Side-chain changes in a nanobody against an ABM domain-containing protein

The site on this ABM domain-containing protein poses a mixed chemical problem. Its helices, strands and loops place hydrophobic side chains beside polar and charged groups, and a binder must cover the former without stripping the latter of water and leaving them unpaired. The structures and binding outcomes described here all come from computation rather than measurement.

Target sequence: MTFANVGTLGVKPGHRDEVVAILTRRSTDLDGAGCLSYEVGVSDEHPDTVFVSELWVSAEAHQSSLQLASVQSAIKEAMPLLSGEMGGNRFEVVGSPLRN

Starting nanobody (VHH) sequence: QWQLVESGGGLVQAGGSLRLSCTASGRTSSFDWMGWYRQTAGNEREWVAFILRRRGTIYADSVKGRFTISRDNAKNTVYLQMNSLKPEDTAVYYCARYRRGYYDEPGHTYWGQGTPVTVSS

Residues are numbered sequentially along each chain, not by an antibody scheme. The starting nanobody, which has no reliably predicted position on the target, serves as the first lead.

Design 1. F31T in CDR1 and R100P in CDR3 replace two nanobody residues whose starting contacts cannot be assigned. Predicted binding is stronger, and this becomes the current lead. Pro100 rests against target Arg90, while Thr31 makes no consistent contact. Removing a positive charge near Arg90 or stiffening the loop may help, but neither change is tested alone.

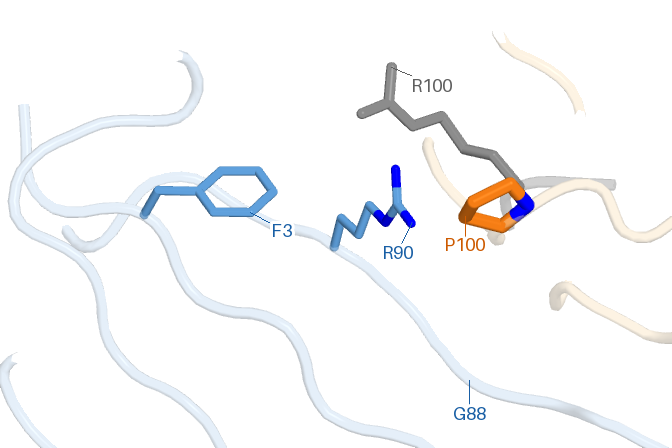
R100P with target Phe3, Gly88 and Arg90, showing the old side chain in gray, the new one in orange and target residues in blue. Dashes in these pictures mark polar contacts in a single prediction; the description keeps to bonds found in a majority of the models.

Design 2. Y98R and Y102R replace two CDR3 tyrosines. Tyr98 lies against target Met86 and Gly87 and hydrogen-bonds to the Gly87 backbone, and Tyr102 lies against target Arg90. The design ranks far lower and is set aside. No dependable binding geometry emerges, plausibly because aromatic packing gives way to positive charge beside a methionine and an arginine.

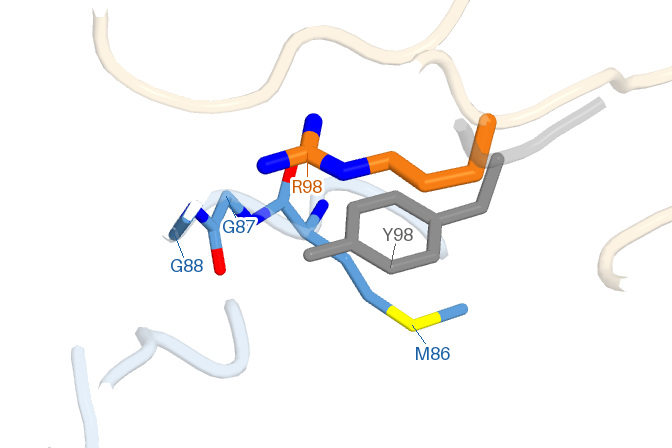
Y98R overlaid on the current lead's pose, with target Met86, Gly87 and Gly88.

Design 3. R55G removes a CDR2 side chain that has no stable contact with the target. The modelled interaction gets stronger, and the change is carried forward. Gly55 also lacks a steady partner, so the benefit appears indirect, perhaps through loop flexibility or reduced positive charge. Nanobody Asp32 gains a hydrogen bond to target Gln63 and a salt bridge to Arg90, and nanobody Trp33 meets target Met86. Nanobody Leu52 leaves target Ile75, and Thr109 loses its backbone pairing with target Met86.

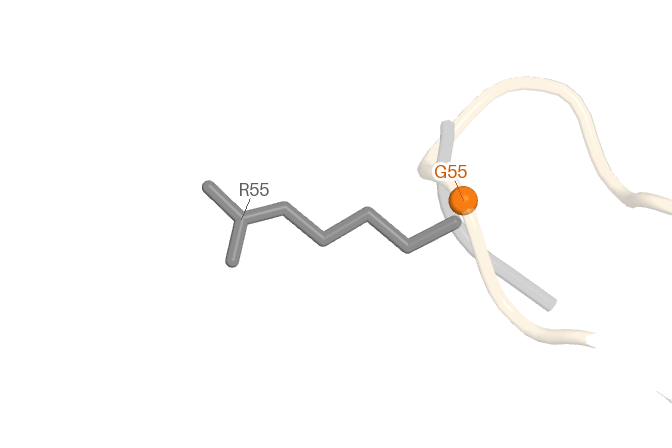
R55G, with no target residue near enough to be drawn.

Design 4. D32I replaces the CDR1 aspartate that now bonds to target Gln63 and Arg90. Predicted binding is much weaker, so Asp32 stays. The nanobody can no longer be placed with confidence. Isoleucine can form neither polar interaction, and its branched shape may also disturb the loop.

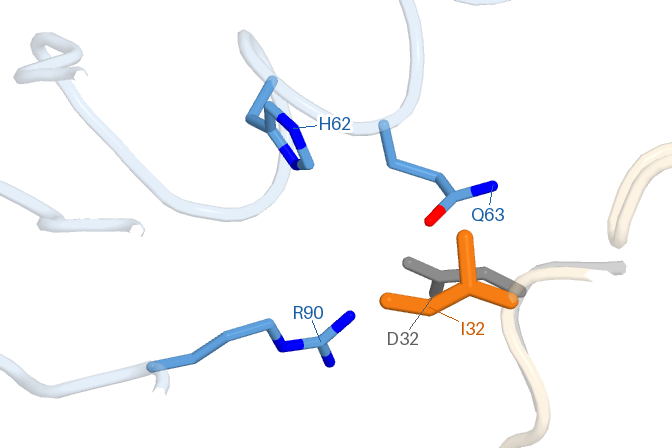
D32I with target His62, Gln63 and Arg90.

Design 5. G101N and G107L add side chains to two CDR3 glycines, whose backbones hydrogen-bond to those of target Arg90 and Gly88, respectively. The pair ranks far below the current lead. The complex has no well-defined arrangement, which suggests that at least one side chain obstructs the close approach of the two backbones.

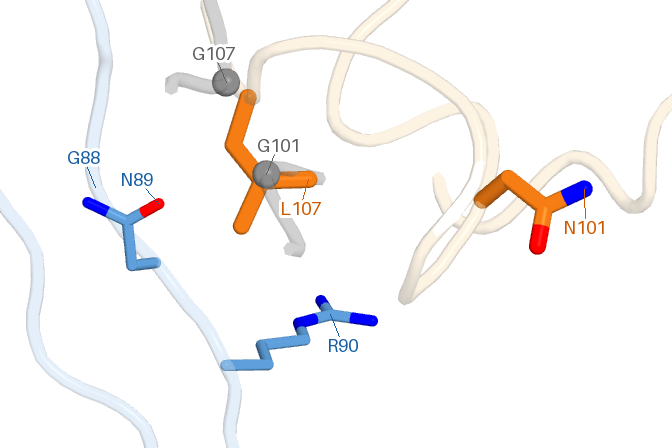
G101N and G107L with target Gly88, Asn89 and Arg90.

Design 6. P100V and Y102K alter two CDR3 residues that both rest on target Arg90. The modelled interaction gets weaker, and neither change is kept. Val100 still meets Arg90, but Lys102 only grazes target Asn89. Among other shifts, nanobody Phe50 leaves target Ile75 and nanobody Arg54 loses a hydrogen bond to target Ser64. Loss of the tyrosine ring is a plausible cause, although the proline may matter too.

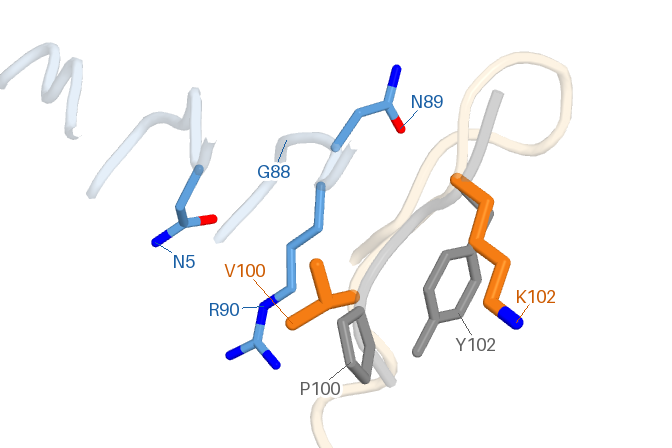
P100V and Y102K with target Asn5, Gly88, Asn89 and Arg90.

Design 7. H108K changes a CDR3 histidine that only brushes target Met86. Predicted binding is essentially unchanged, and the current lead stands. Lys108 makes marginal contact with target Met86 and Gly87, and nanobody Thr109 regains its backbone pairing with Met86. Both side chains probably contribute little at position 108.

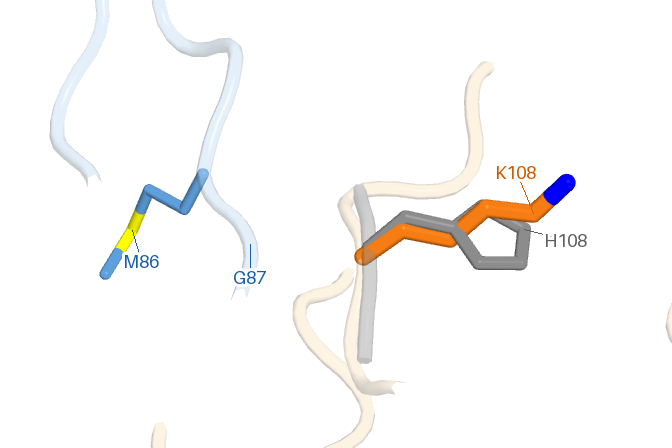
H108K with target Met86 and Gly87.

Design 8. Y102R and P106A act on CDR3, where Tyr102 leans on target Arg90 and Pro106 lightly touches target Gly88 and Asn89. The design ranks much lower and is dropped. Ala106 keeps the light contacts, while Arg102 trades the packing for a backbone hydrogen bond with Asn89. Nanobody Arg53 gains a bond to target Gln63, but Asp32 loses both its polar links. Repulsion between the new arginine and target Arg90 could underlie the rearrangement.

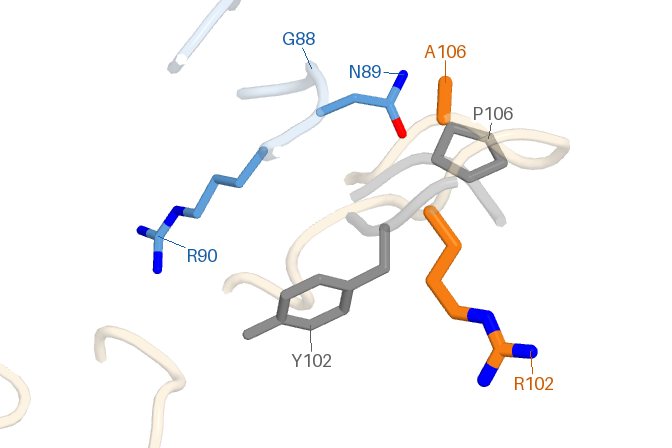
Y102R and P106A with target Gly88, Asn89 and Arg90.

Design 9. G107P changes only the CDR3 glycine that pairs with the backbone of target Gly88. The modelled interaction gets far weaker, and the glycine is retained. No trustworthy placement remains. Proline lacks an amide hydrogen and restricts backbone angles, and either property could prevent the pairing.

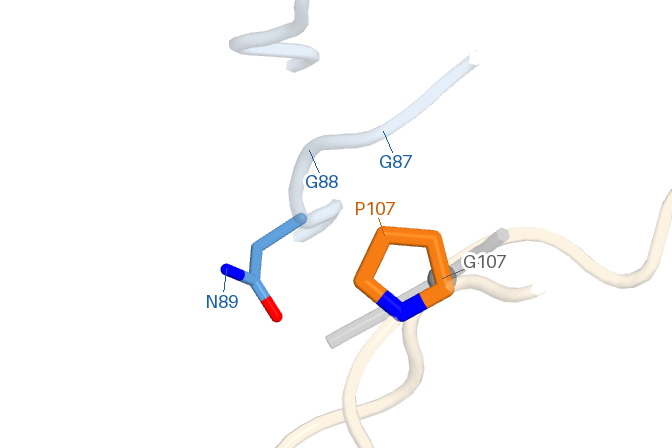
G107P with target Gly87, Gly88 and Asn89.

Design 10. Y102H is combined with T109N in CDR3. Tyr102 contacts target Arg90, while Thr109 sits against target Gly84 and hydrogen-bonds to the backbone of Gly84 and Met86. Predicted binding is far weaker, and both changes are discarded. The binding geometry becomes uncertain. Asparagine may not reproduce the threonine's bonds, and histidine offers a smaller ring than tyrosine, but the two effects cannot be separated.

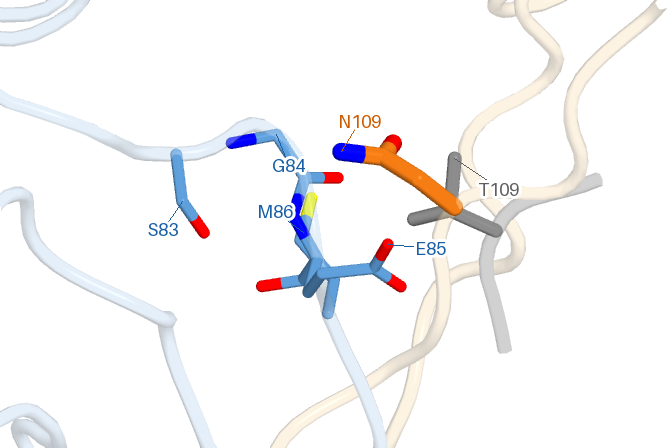
T109N overlaid on the current lead's pose, with target Ser83, Gly84, Glu85 and Met86.

Design 11. D32G removes the CDR1 carboxylate that engages target Gln63 and Arg90. This variant ranks far below the current lead. As with isoleucine, the nanobody finds no settled position. Since a bulky residue and a minimal one fare alike, losing the aspartate is a likelier explanation than crowding.

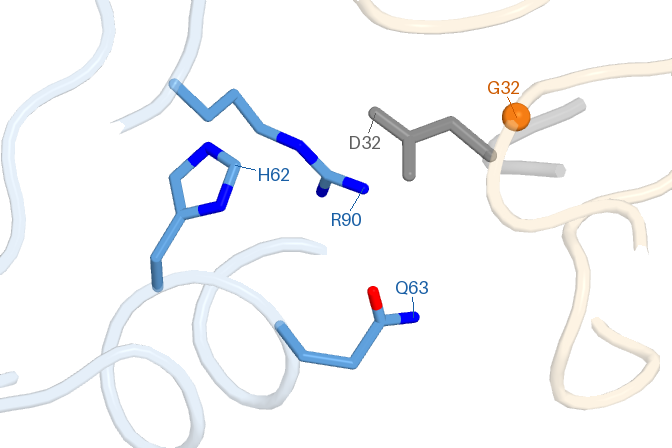
D32G with target His62, Gln63 and Arg90.

Design 12. Y98W enlarges the CDR3 ring that lies on target Met86. Predicted binding is weaker, so Tyr98 stays. Trp98 reaches both Met86 and target Arg90, but nanobody Asp32 loses its hydrogen bond to target Gln63. The larger ring may displace its neighbours enough to outweigh the added contact.

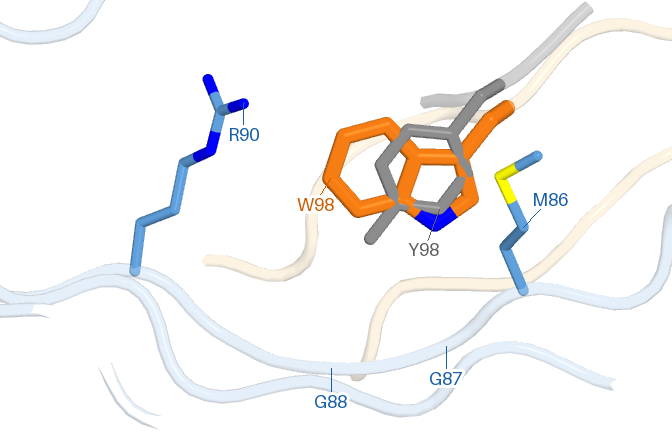
Y98W with target Met86, Gly87, Gly88 and Arg90.

Design 13. G101R replaces the CDR3 glycine whose backbone bonds to that of target Arg90. The modelled interaction gets much weaker, and the change is not kept. Arg101 merely skims target Asn89, and the backbone bond disappears, as does the bond from nanobody Asp32 to target Gln63. The position probably has little room for a side chain, and a positive charge may add to the cost.

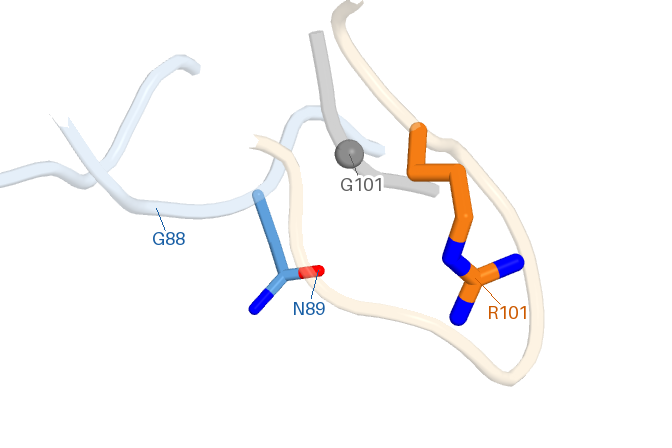
G101R with target Gly88 and Asn89.

Design 14. G56S in CDR2 accompanies Y102M in CDR3. Gly56 has faint contact with target Gln67 and Gln72, and Tyr102 rests on target Arg90. The design ranks lower, leaving the current lead in place. Ser56 gains a hydrogen bond to Gln67, but Met102 only brushes target Asn89, and nanobody Gly101 loses its backbone pairing with Arg90. The losses around Arg90 seem to outweigh the new bond.

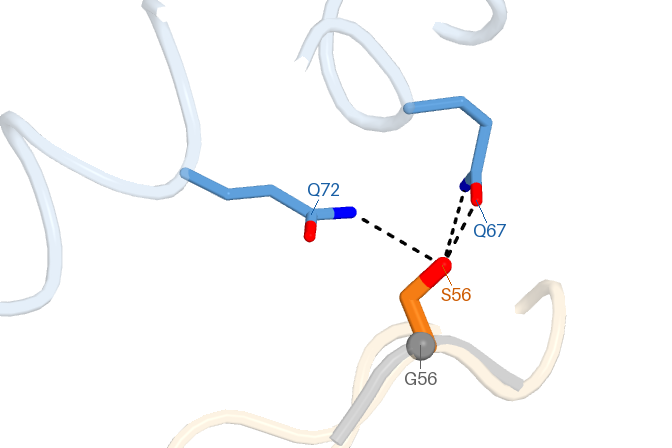
G56S with target Gln67 and Gln72.

Design 15. W33L shrinks the CDR1 residue that presses on target Met86. Predicted binding is weaker, and Trp33 is retained. Leu33 still reaches Met86, but nanobody Asp32 loses its bond to target Gln63 and nanobody Phe50 leaves target Ile75. The broad indole ring may support the surrounding interface in a way leucine cannot.

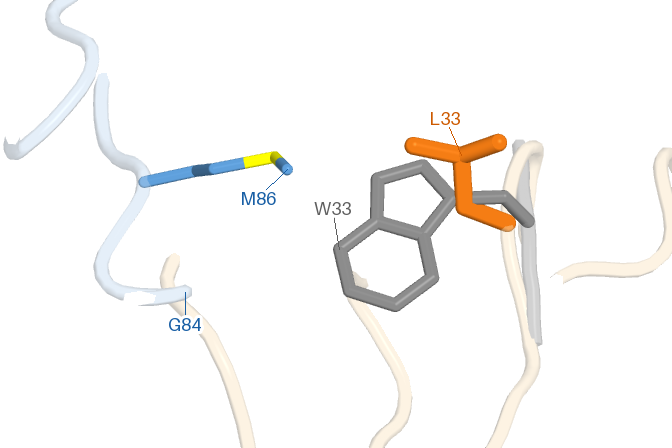
W33L with target Gly84 and Met86.

Design 16. W33M puts a flexible chain in place of the same ring on target Met86. The result ranks far lower than the current lead. Met33 scarcely reaches Met86, the losses seen with leucine recur, and nanobody Leu52 also parts from target Leu66. Hydrophobicity alone appears insufficient here without bulk and rigidity.

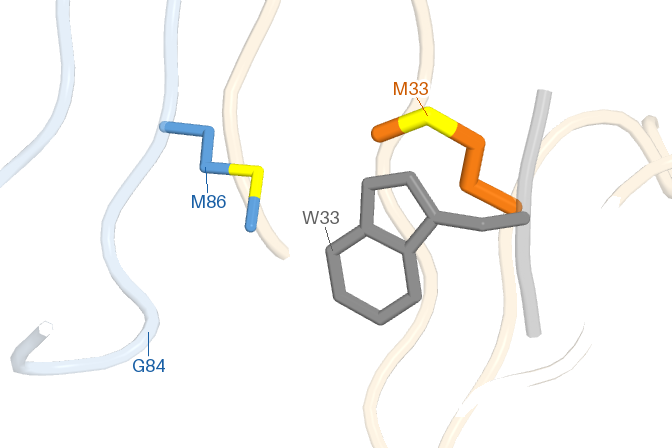
W33M with target Gly84 and Met86.

Design 17. G107S adds a small polar side chain where CDR3 pairs with the backbone of target Gly88. Predicted binding is much weaker, and Gly107 stays. No reliable complex is obtained. Serine keeps the amide hydrogen that proline lacks, so tight space or a glycine-specific backbone shape better explains all the replacements tried here.

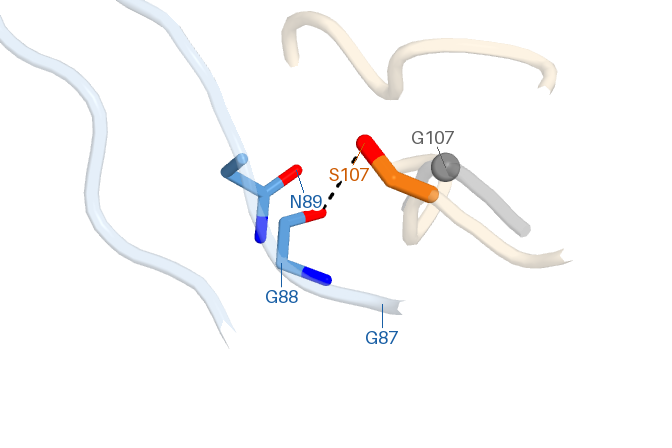
G107S with target Gly87, Gly88 and Asn89.

Design 18. R53G removes a CDR2 arginine that lies close to target Arg90. The modelled interaction gets much stronger, and this design becomes the current lead. Gly53 only grazes target Gln63, but nanobody Thr31 now rests on Gln63 and hydrogen-bonds to Arg90, and Trp33 reaches target Leu66. Relief of repulsion between the two arginines is the likely reason. Nanobody Phe50 leaves target Ile75 and Asp32 gives up both its polar links, so those contacts appear dispensable in this arrangement.

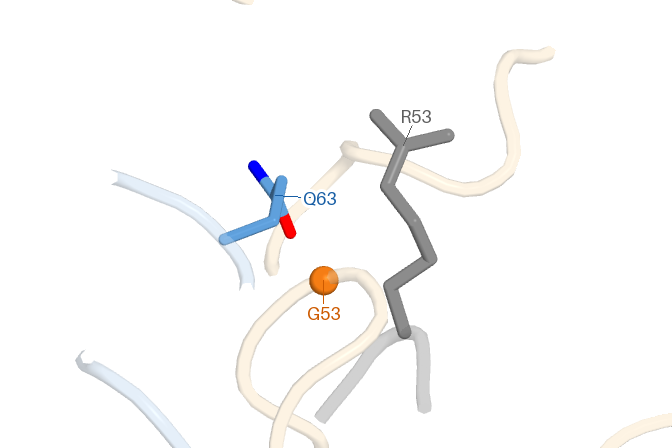
R53G with target Gln63.

Design 18 is the best overall. It carries F31T, R53G, R55G and R100P, ranks far higher than the start and has a confidently predicted interface.

Final nanobody sequence: QWQLVESGGGLVQAGGSLRLSCTASGRTSSTDWMGWYRQTAGNEREWVAFILGRGGTIYADSVKGRFTISRDNAKNTVYLQMNSLKPEDTAVYYCARYRPGYYDEPGHTYWGQGTPVTVSS

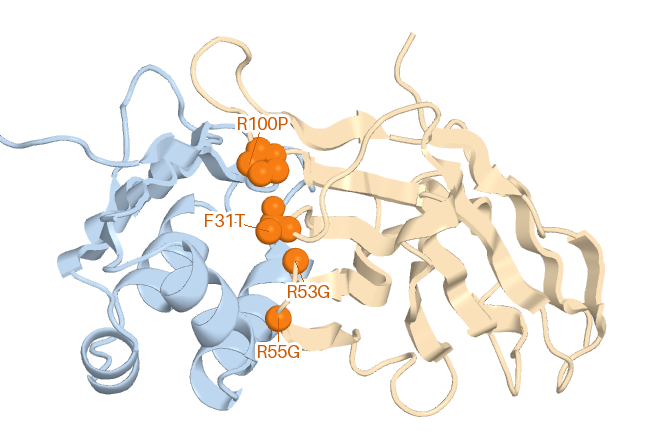
The whole final complex, with the target in pale blue, the nanobody in pale orange and side chains that differ from the start as orange spheres.

The predictions favor a binder whose CDR3 backbone runs closely along target Gly84 to Arg90. That pairing calls for glycine at nanobody positions 101 and 107, with Thr109 supplying further hydrogen bonds. Around target Met86, tryptophan is preferred at nanobody position 33 and tyrosine at 98. Nanobody Pro100 and Tyr102 cover target Arg90, and Thr31 offers it a small polar partner. Every design lacking Tyr102 ranks lower, although that residue is never changed alone. Aspartate is favored at nanobody position 32, at least while Arg53 is present.

In the final model, nanobody Trp47, Phe50, Leu52 and Ile58 cover the helical patch that includes target Leu66, Ile75 and Met79. Nanobody Asp61 forms a salt bridge with target Lys76, and nanobody Tyr37 and Trp111 lie against target Gly84. No design tests these positions.

The predictions disfavor positive charge near target Arg90, side chains on the two backbone-pairing glycines and smaller residues in place of nanobody Trp33. An added contact is not enough to raise a design's rank when the surrounding interface loosens.